# Reviewing a minibinder against GreA

A loop phenylalanine stands out at this site on GreA, a bacterial transcription elongation factor. In the starting design, an 84-residue minibinder, it lay against the binder's fourth helix, fifth helix and tail, while the fourth helix also ran across the neighbouring target strands.

Target sequence: MSEKNYMTKEKYRELEENLKKMQTKGRREIAQKIGDARSHGDLSENADYDAAKEEQGLFEMKIAKLSQLLSNAEIIDPSDFPDDKVYILSYVKVLNKKVNKEMTFQLVSAAEADFEKNKISVNSPLGRALMGKAIGDEAEMVAPAGTIKYEILDITKP

Starting binder: GAEKYFEALKKFFKDPKLLDKLLEKAKKGKFDPKAFKKLLKEFKKDPKAREYAFEVAALLYIFFYELGIDEKTADKLVDSLKNQ

Modelled complex:
Amino acid sequence: MSEKNYMTKEKYRELEENLKKMQTKGRREIAQKIGDARSHGDLSENADYDAAKEEQGLFEMKIAKLSQLLSNAEIIDPSDFPDDKVYILSYVKVLNKKVNKEMTFQLVSAAEADFEKNKISVNSPLGRALMGKAIGDEAEMVAPAGTIKYEILDITKP
Amino acid sequence: GAEKYFEALKKFFKDPKLLDKLLEKAKKGKFDPKAFKKLLKEFKKDPKAREYAFEVAALLYIFFYELGIDEKTADKLVDSLKNQ
């Protein structure tokens, strides 16, 4: 089952540019490190060569992950969606009524989720609770520890 | 009050004794920042617990509110859940 990675055209171009840099400049830099390590003698016991090869492996994994992210990308234009309901890429301001605490989240695809930046996956318990809601609605996040209620205070587009 | 939110939090941590220590000190009007930092290190290392980061953060805000911890301090404590 393939999952779509929804993103704006600008984000797609940014990631595509980053992938190009990794595939050209990044690979060239790794190849240089391996070549430099080979000048140190016997490859079977060369710690610099082993470290460079490990770095190459990790780097190629990053390329593969970014390439897969882009291959599953679906470009959306947030201007095509209603302004009055929560949708993918929306910024949603909520109130936790229990503690009178306001927070703002952005709904994103699972691949773009980032707790540090308050980007929540639409597939998460909180994301599912917020999706489709309008200002003034109550969203109820169901988690293993119980339910937490939020009121939608504001919705803005990216 | 605060105990039910702490019991809910225990489901996300492997060492619930640290949470019990935090709760016991909280009942005496004290907060143990070293115990809390140790819990956060455990949380950051556990991918299953991090899957519920937003839920854990929400429970922590409620817990801190019930303990009378001010919002600015609670924000700092919850922000420490973030990876670098």
């Amino acid at each position: 089952m393939s999952e779509k990675n929804y993103m704006t055209k600008e984000k797609y171009r940014e990631l595509e540019e980053n992938l190009k840099k990794m595939q050209t400049k990044g690979r060239r830099e790794i190849a240089q490190k391996i070549g430099d390590a080979r000048s140190h003698g016997d490859l079977s016991e060369n710690a610099d060569y082993d470290a460079a090869k490990e770095e190459q492996g990790l780097f190629e994994m990053k390329i593969a992950k970014l390439s897969q992210l882009l291959s599953n990308a679906e470009i959306i234009d947030p201007s095509d969606f209603p302004d009055d309901k929560v949708y993918i890429l929306s910024y949603v301001k909520v109130l936790n009524k229990k503690v009178n605490k306001e927070m703002t989240f952005q709904l994103v695809s699972a691949a773009e989720a980032d707790f540090e930046k308050n980007k929540i996956s639409v597939n998460s318990p909180l994301g599912r609770a917020l999706m489709g809601k309008a200002i003034g609605d109550e969203a109820e996040m169901v988690a293993p520890a119980g339910t937490i209620k939020y009121e939608i205070l504001d919705i803005t587009k990216p | 009050g605060a105990e039910k939110y702490f019991e809910a939090l225990k489901k996300f941590f492997k060492d619930p004794k640290l949470l019990d220590k935090l709760l016991e000190k909280a009942k005496k009007g004290k907060f143990d920042p070293k115990a809390f930092k140790k819990l956060l290190k455990e949380f950051k290392k556990d991918p299953k617990a991090r899957e519920y980061a937003f839920e854990v953060a929400a429970l922590l805000y409620i817990f801190f509110y019930e303990l009378g911890i001010d919002e600015k301090t609670a924000d700092k404590l919850v922000d420490s859940l973030k990876n670098q």

None of these binders was made or assayed, so structures and outcomes alike are computed. Each variant carried substitutions in the reference, meaning the best binder up to that point, and was compared with it.

## 1. Position 83

Judged against the reference, N to S at position 83 left predicted binding about the same. This tail residue lost its backbone hydrogen bond to target E116 and kept only a glancing contact, suggesting that the bond mattered little. Asparagine stayed.

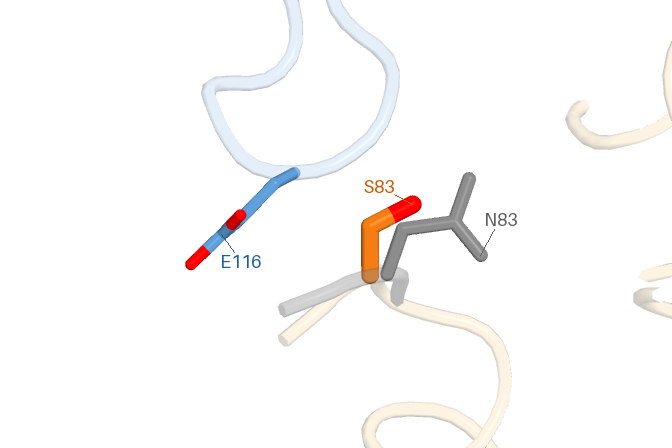
N to S at position 83, with the old side chain in gray, the new in orange and target E116 in blue. These views use one predicted model apiece and draw its polar contacts as dashes; only those that persist from model to model count as bonds in the text.

## 2. Position 54

F to H at position 54 was predicted to reduce affinity. From helix 4, the phenylalanine had nestled among target F105, F115, N118, K119 and I120. With histidine the binder could not be placed reliably, perhaps because a smaller, more polar ring suited this largely hydrophobic pocket poorly. The reference stood.

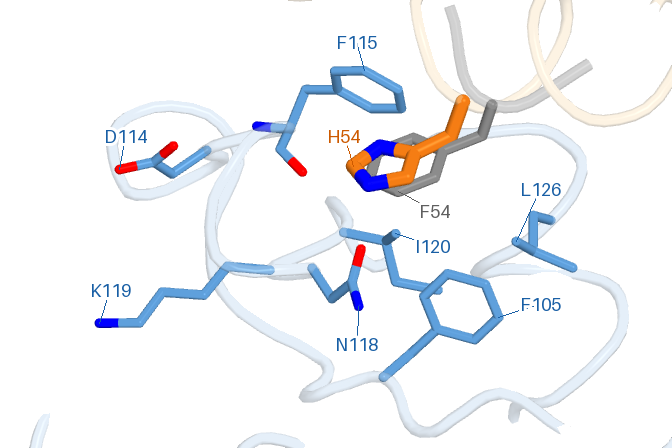
F to H at position 54, among target residues including F105, F115 and I120.

## 3. Position 82

With K to F at position 82, the binder ranked far below the reference in predicted binding. The tail lysine had rested against target F115 and E116 and hydrogen-bonded to the latter's backbone. A phenylalanine side chain cannot donate such a bond, though without a dependable pose that explanation remained tentative. Lysine was kept.

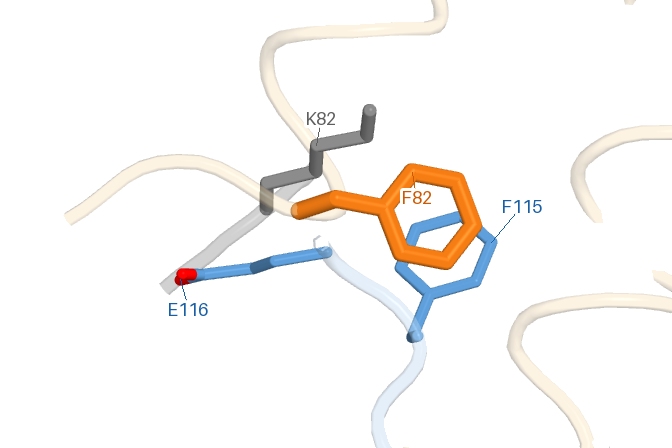
K to F at position 82, overlaid on the earlier pose beside target F115 and E116.

## 4. Position 57

After A to Q at position 57, computed affinity improved. Alanine on helix 4 had reached only target F115, whereas glutamine also met M103. The longer side chain probably helped by spanning the space between target loop and strand. This variant became the reference.

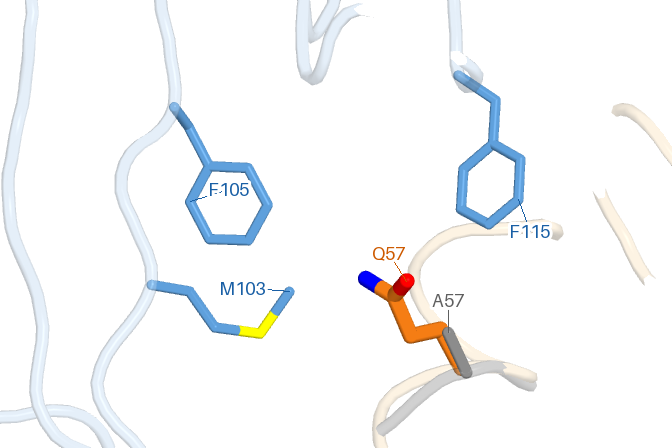
A to Q at position 57, with target M103, F105 and F115.

## 5. Positions 50, 54 and 65

Three substitutions came together: R to M at position 50, F to Y at position 54 and Y to F at position 65. Predicted binding declined.

Binder M50 only grazed target F115, and F65 preserved the contact with target V99. Binder Y54 stayed in the pocket and hydrogen-bonded to the backbone of target K119, but no longer lay against N118. Elsewhere, binder Q57 lost target M103, and binder E66 lost its salt bridge to target K98. No single substitution could be blamed, and the set was dropped.

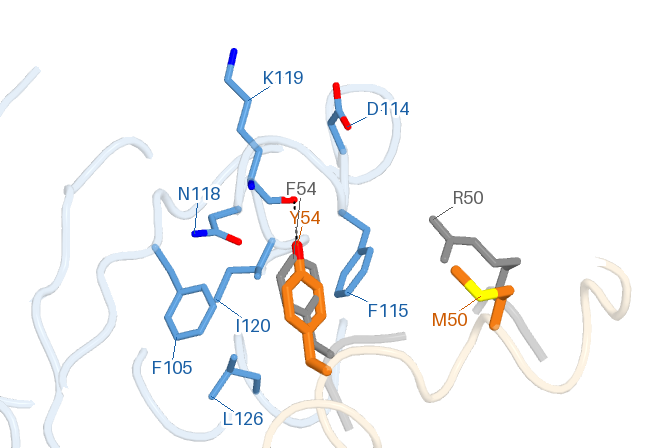
F to Y at position 54 and R to M at position 50, near target F105, F115 and K119.

## 6. Positions 4, 58 and 62

Relative to the reference, K to M at position 4, A to W at position 58 and I to T at position 62 diminished modelled binding.

Position 4 made no lasting contact either way. Tryptophan exchanged alanine's contact with target I148 for N96, K101 and M103, while threonine kept target K98 and V99 but also lost I148. Binder N83 lost its backbone bond to target E116. Leaving I148 may have been costly, but the effects were not separated. None was retained.

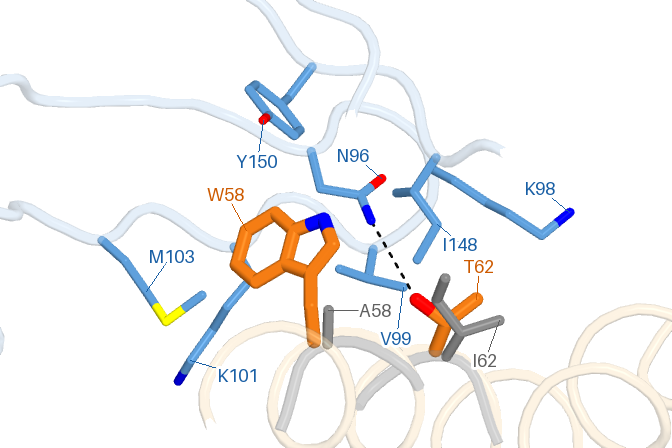
A to W at position 58 and I to T at position 62, near target N96, K98, M103 and I148.

## 7. Position 61

Y to Q at position 61 was predicted to enhance affinity. The helix 4 tyrosine had leaned on target K101, whereas glutamine merely brushed N96, V99 and M103. These contacts did not explain the gain. Glutamine was carried forward.

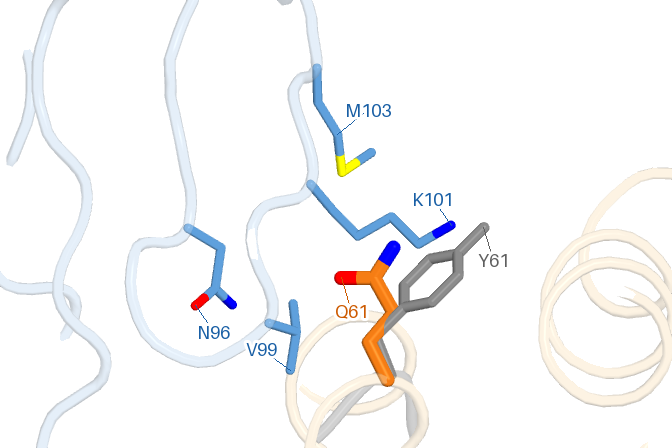
Y to Q at position 61, with target N96, V99, K101 and M103.

## 8. Position 58

With A to G at position 58, expected binding was about level with the reference. Alanine's packing against target I148 gave way to faint contact with I148 and Y150. Binder E55 gained target P125 while binder F12 lost target P144, so the shifts may have balanced. Alanine remained.

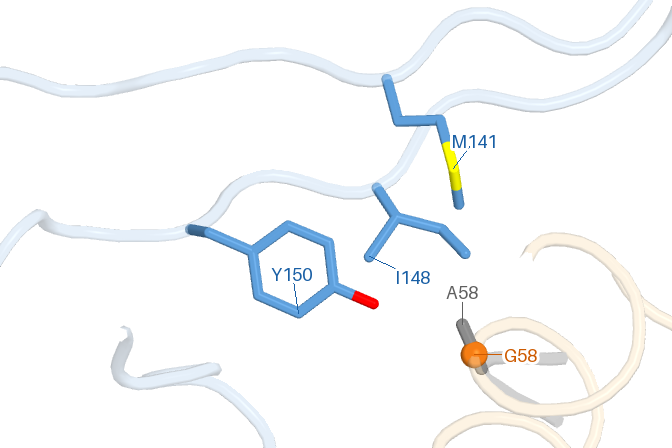
A to G at position 58, with target M141, I148 and Y150.

## 9. Positions 5, 8 and 65

After Y to S at position 5, A to W at position 8 and Y to F at position 65, predicted affinity was maintained.

On helix 1, position 5 traded packing against target K98 for a hydrogen bond to the backbone of target A145. Tryptophan kept A145 and added target P144, which binder F12 lost. Position 65 still met target V99. Contacts seemed to be rearranged without net benefit, and the reference stood.

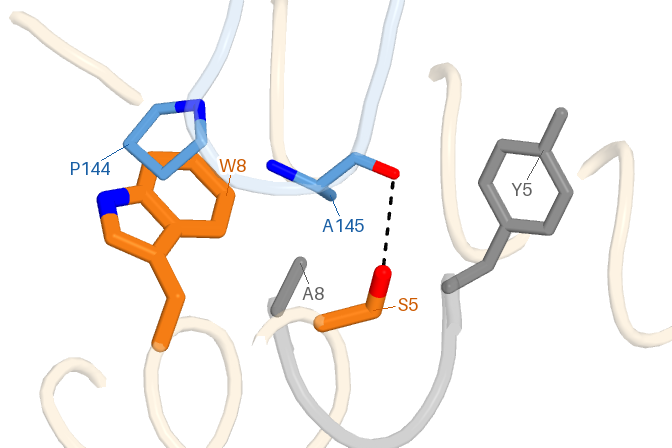
A to W at position 8 and Y to S at position 5 near target P144 and A145, with the old binder overlaid on the new pose.

## 10. Position 54

The next substitution was F to M at position 54, and computed binding declined. Methionine retained target F105, F115 and I120 but lost N118 and K119, and binder Q57 parted from target M103. Hydrophobicity alone appeared insufficient, with a flexible chain filling the pocket less well than a broad ring. Methionine was not adopted.

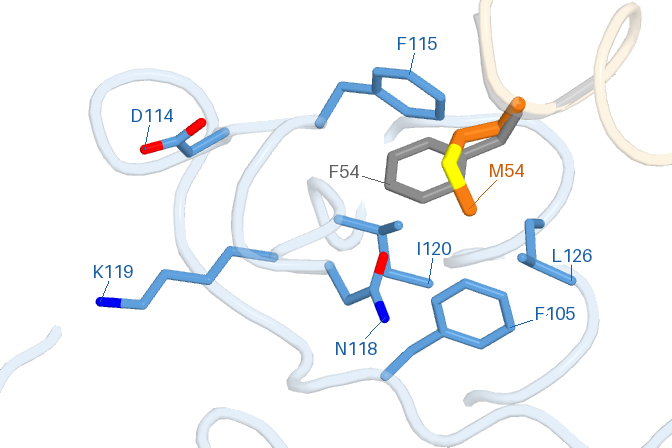
F to M at position 54, among target residues including F105, F115, N118 and I120.

## 11. Position 62

Compared with the reference, I to E at position 62 improved predicted binding. Isoleucine had lain against target K98, V99 and I148. Glutamate kept K98 and I148 and hydrogen-bonded to target N96, probably suiting this mixed surface by offering both a carbon stem and a polar tip. Binder E55 gained target P125, although binder E71 lost its salt bridge to target K101. This became the reference.

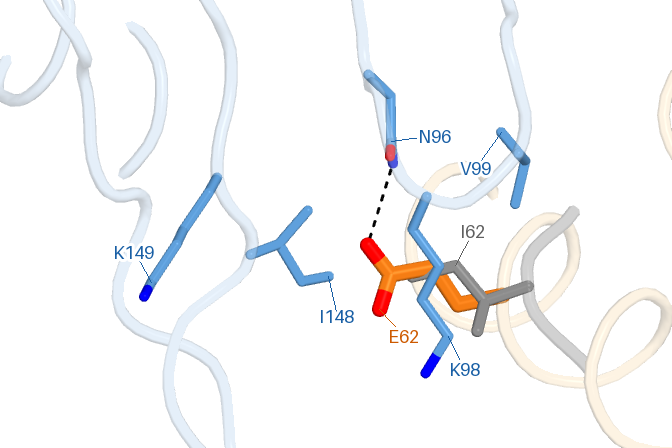
I to E at position 62, near target N96, K98, V99 and I148.

## 12. Positions 53, 54 and 55

Together, A to G at position 53, F to Y at position 54 and E to D at position 55 were predicted to enhance affinity.

Glycine largely withdrew from target F115. Tyrosine lost target K119 but added M103 and a hydrogen bond to N118. Aspartate kept target P125, reached M141, and hydrogen-bonded to S124 and the L126 backbone. Binder R50 gained a backbone-to-backbone bond with target D114, and helix 1 shifted its contacts.

All three were carried forward. Tyrosine had also appeared in the unfavourable variant 5, so its own contribution was uncertain.

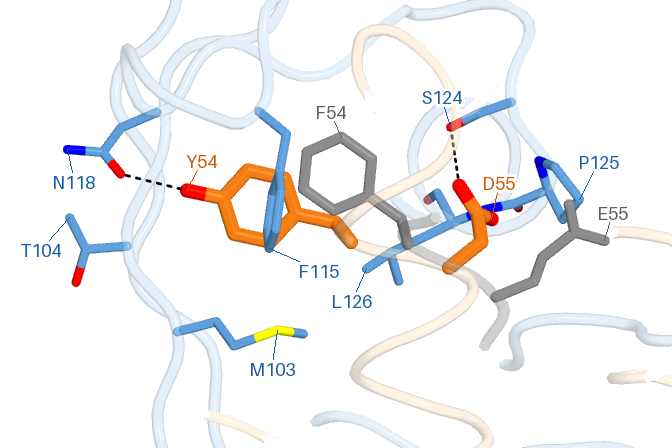
F to Y at position 54 and E to D at position 55, near target M103, N118, S124 and L126.

## 13. Position 54

With Y to Q at position 54, the binder fell below the reference in predicted binding. Glutamine preserved the hydrogen bond to target N118 but packed only against F115 and I120, losing M103 and F105. Binder D55, Q57 and A58 also lost contacts. The bond apparently could not make up for the missing ring, and tyrosine stayed.

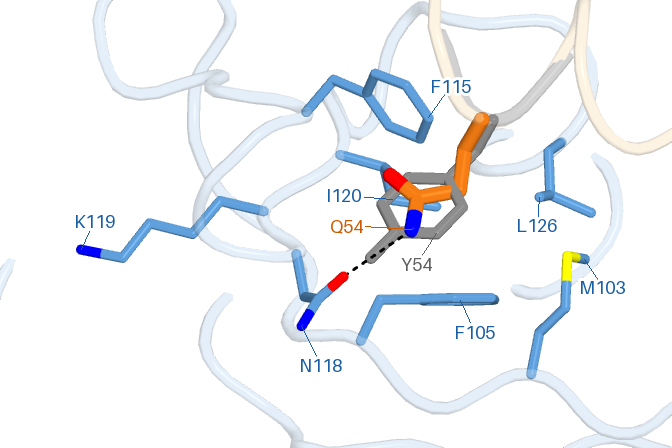
Y to Q at position 54, near target M103, F105, F115 and N118.

## 14. Positions 51, 55 and 59

After E to I at position 51, D to F at position 55 and L to I at position 59, computed affinity worsened sharply.

Binder E51 had hydrogen-bonded to target S121, binder D55 to target S124 and L126, and binder L59 had covered target M141 and I148. No reliable pose emerged for the variant. Replacing both carboxylates with hydrophobic groups was a plausible cause, though not an isolated one. The reference was unchanged.

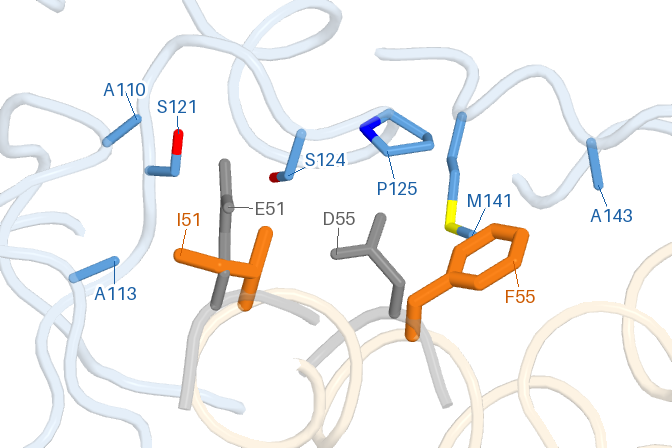
D to F at position 55 and E to I at position 51, overlaid on the earlier pose near target S121, S124 and P125.

## 15. Position 51

The binder received E to D at position 51, and the predicted outcome was weaker binding. Glutamate had contacted target A113 and hydrogen-bonded to S121, while aspartate only skimmed A113. Binder D55 lost its bond to target S124, and binder R50 switched its bond from target D114 to A113. With charge unchanged, shorter reach was the likely cause. Glutamate was retained.

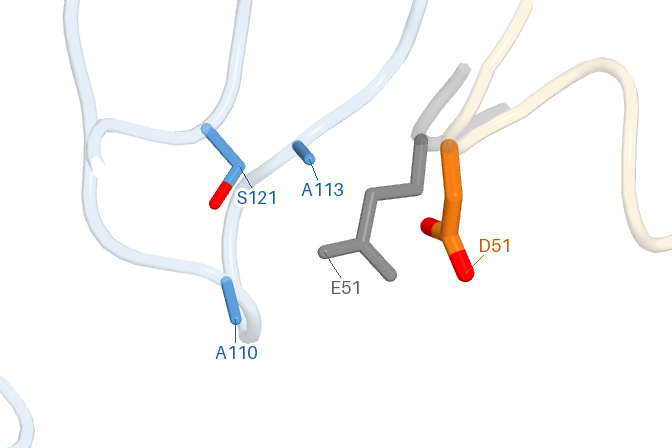
E to D at position 51, with target A110, A113 and S121.

## 16. Position 55

Judged against the reference, D to E at position 55 diminished predicted binding. Glutamate still lay against target P125 and M141 but lost the hydrogen bonds to S124 and L126, and binder E51 lost target S121. This reversal isolated one substitution from variant 12, suggesting that the shorter acid placed its carboxylate better. Aspartate stayed.

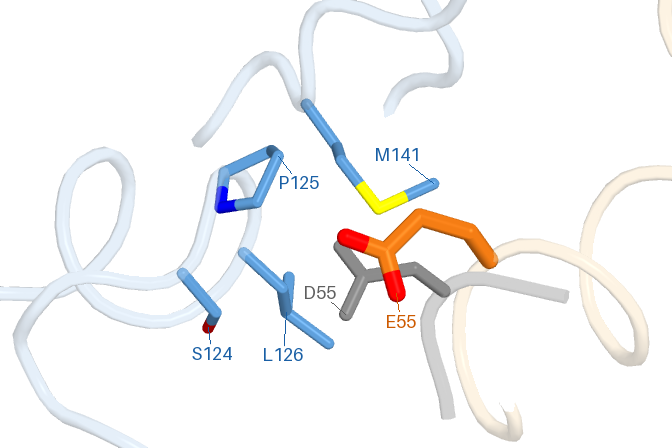
D to E at position 55, with target S124, P125, L126 and M141.

## What GreA wants from a binder

Variant 12 was the best overall, with a confidently modelled interface and far better predicted binding than the start. It carried G53, Y54, D55, Q57, Q61 and E62, all on helix 4.

Final binder: GAEKYFEALKKFFKDPKLLDKLLEKAKKGKFDPKAFKKLLKEFKKDPKAREYGYDVQALLQEFFYELGIDEKTADKLVDSLKNQ

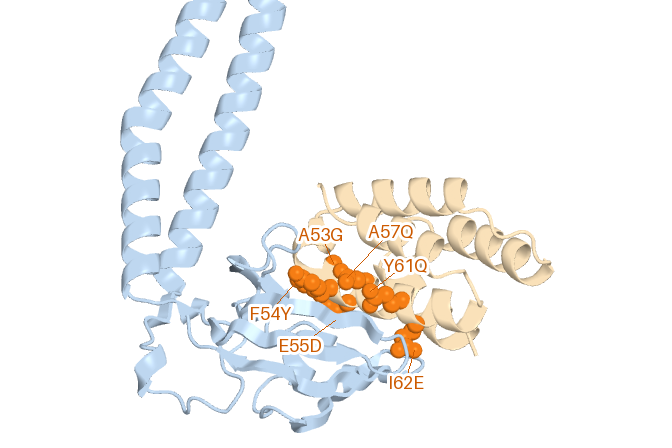
The final complex, with the target pale blue, the binder pale orange and side chains that differ from the start as orange spheres.

The predictions favoured phenylalanine or tyrosine at binder position 54, set among target F105, F115 and I120. Nearby they favoured acids of particular lengths: glutamate at 51 for target S121, and aspartate at 55 for target S124 and the L126 backbone. They also preferred glutamine at 57 against target M103, glutamate at 62 beside target N96 and K98, and, for unclear reasons, glutamine at 61. In the tail, they favoured keeping binder K82 against the target's F115 loop.

The predictions argued against histidine, methionine or glutamine at 54, phenylalanine at 82, and swapping either acid's length at 51 or 55. Hydrophobic replacements for those acids and tryptophan at 58 also looked unfavourable, though they were tried only alongside other substitutions.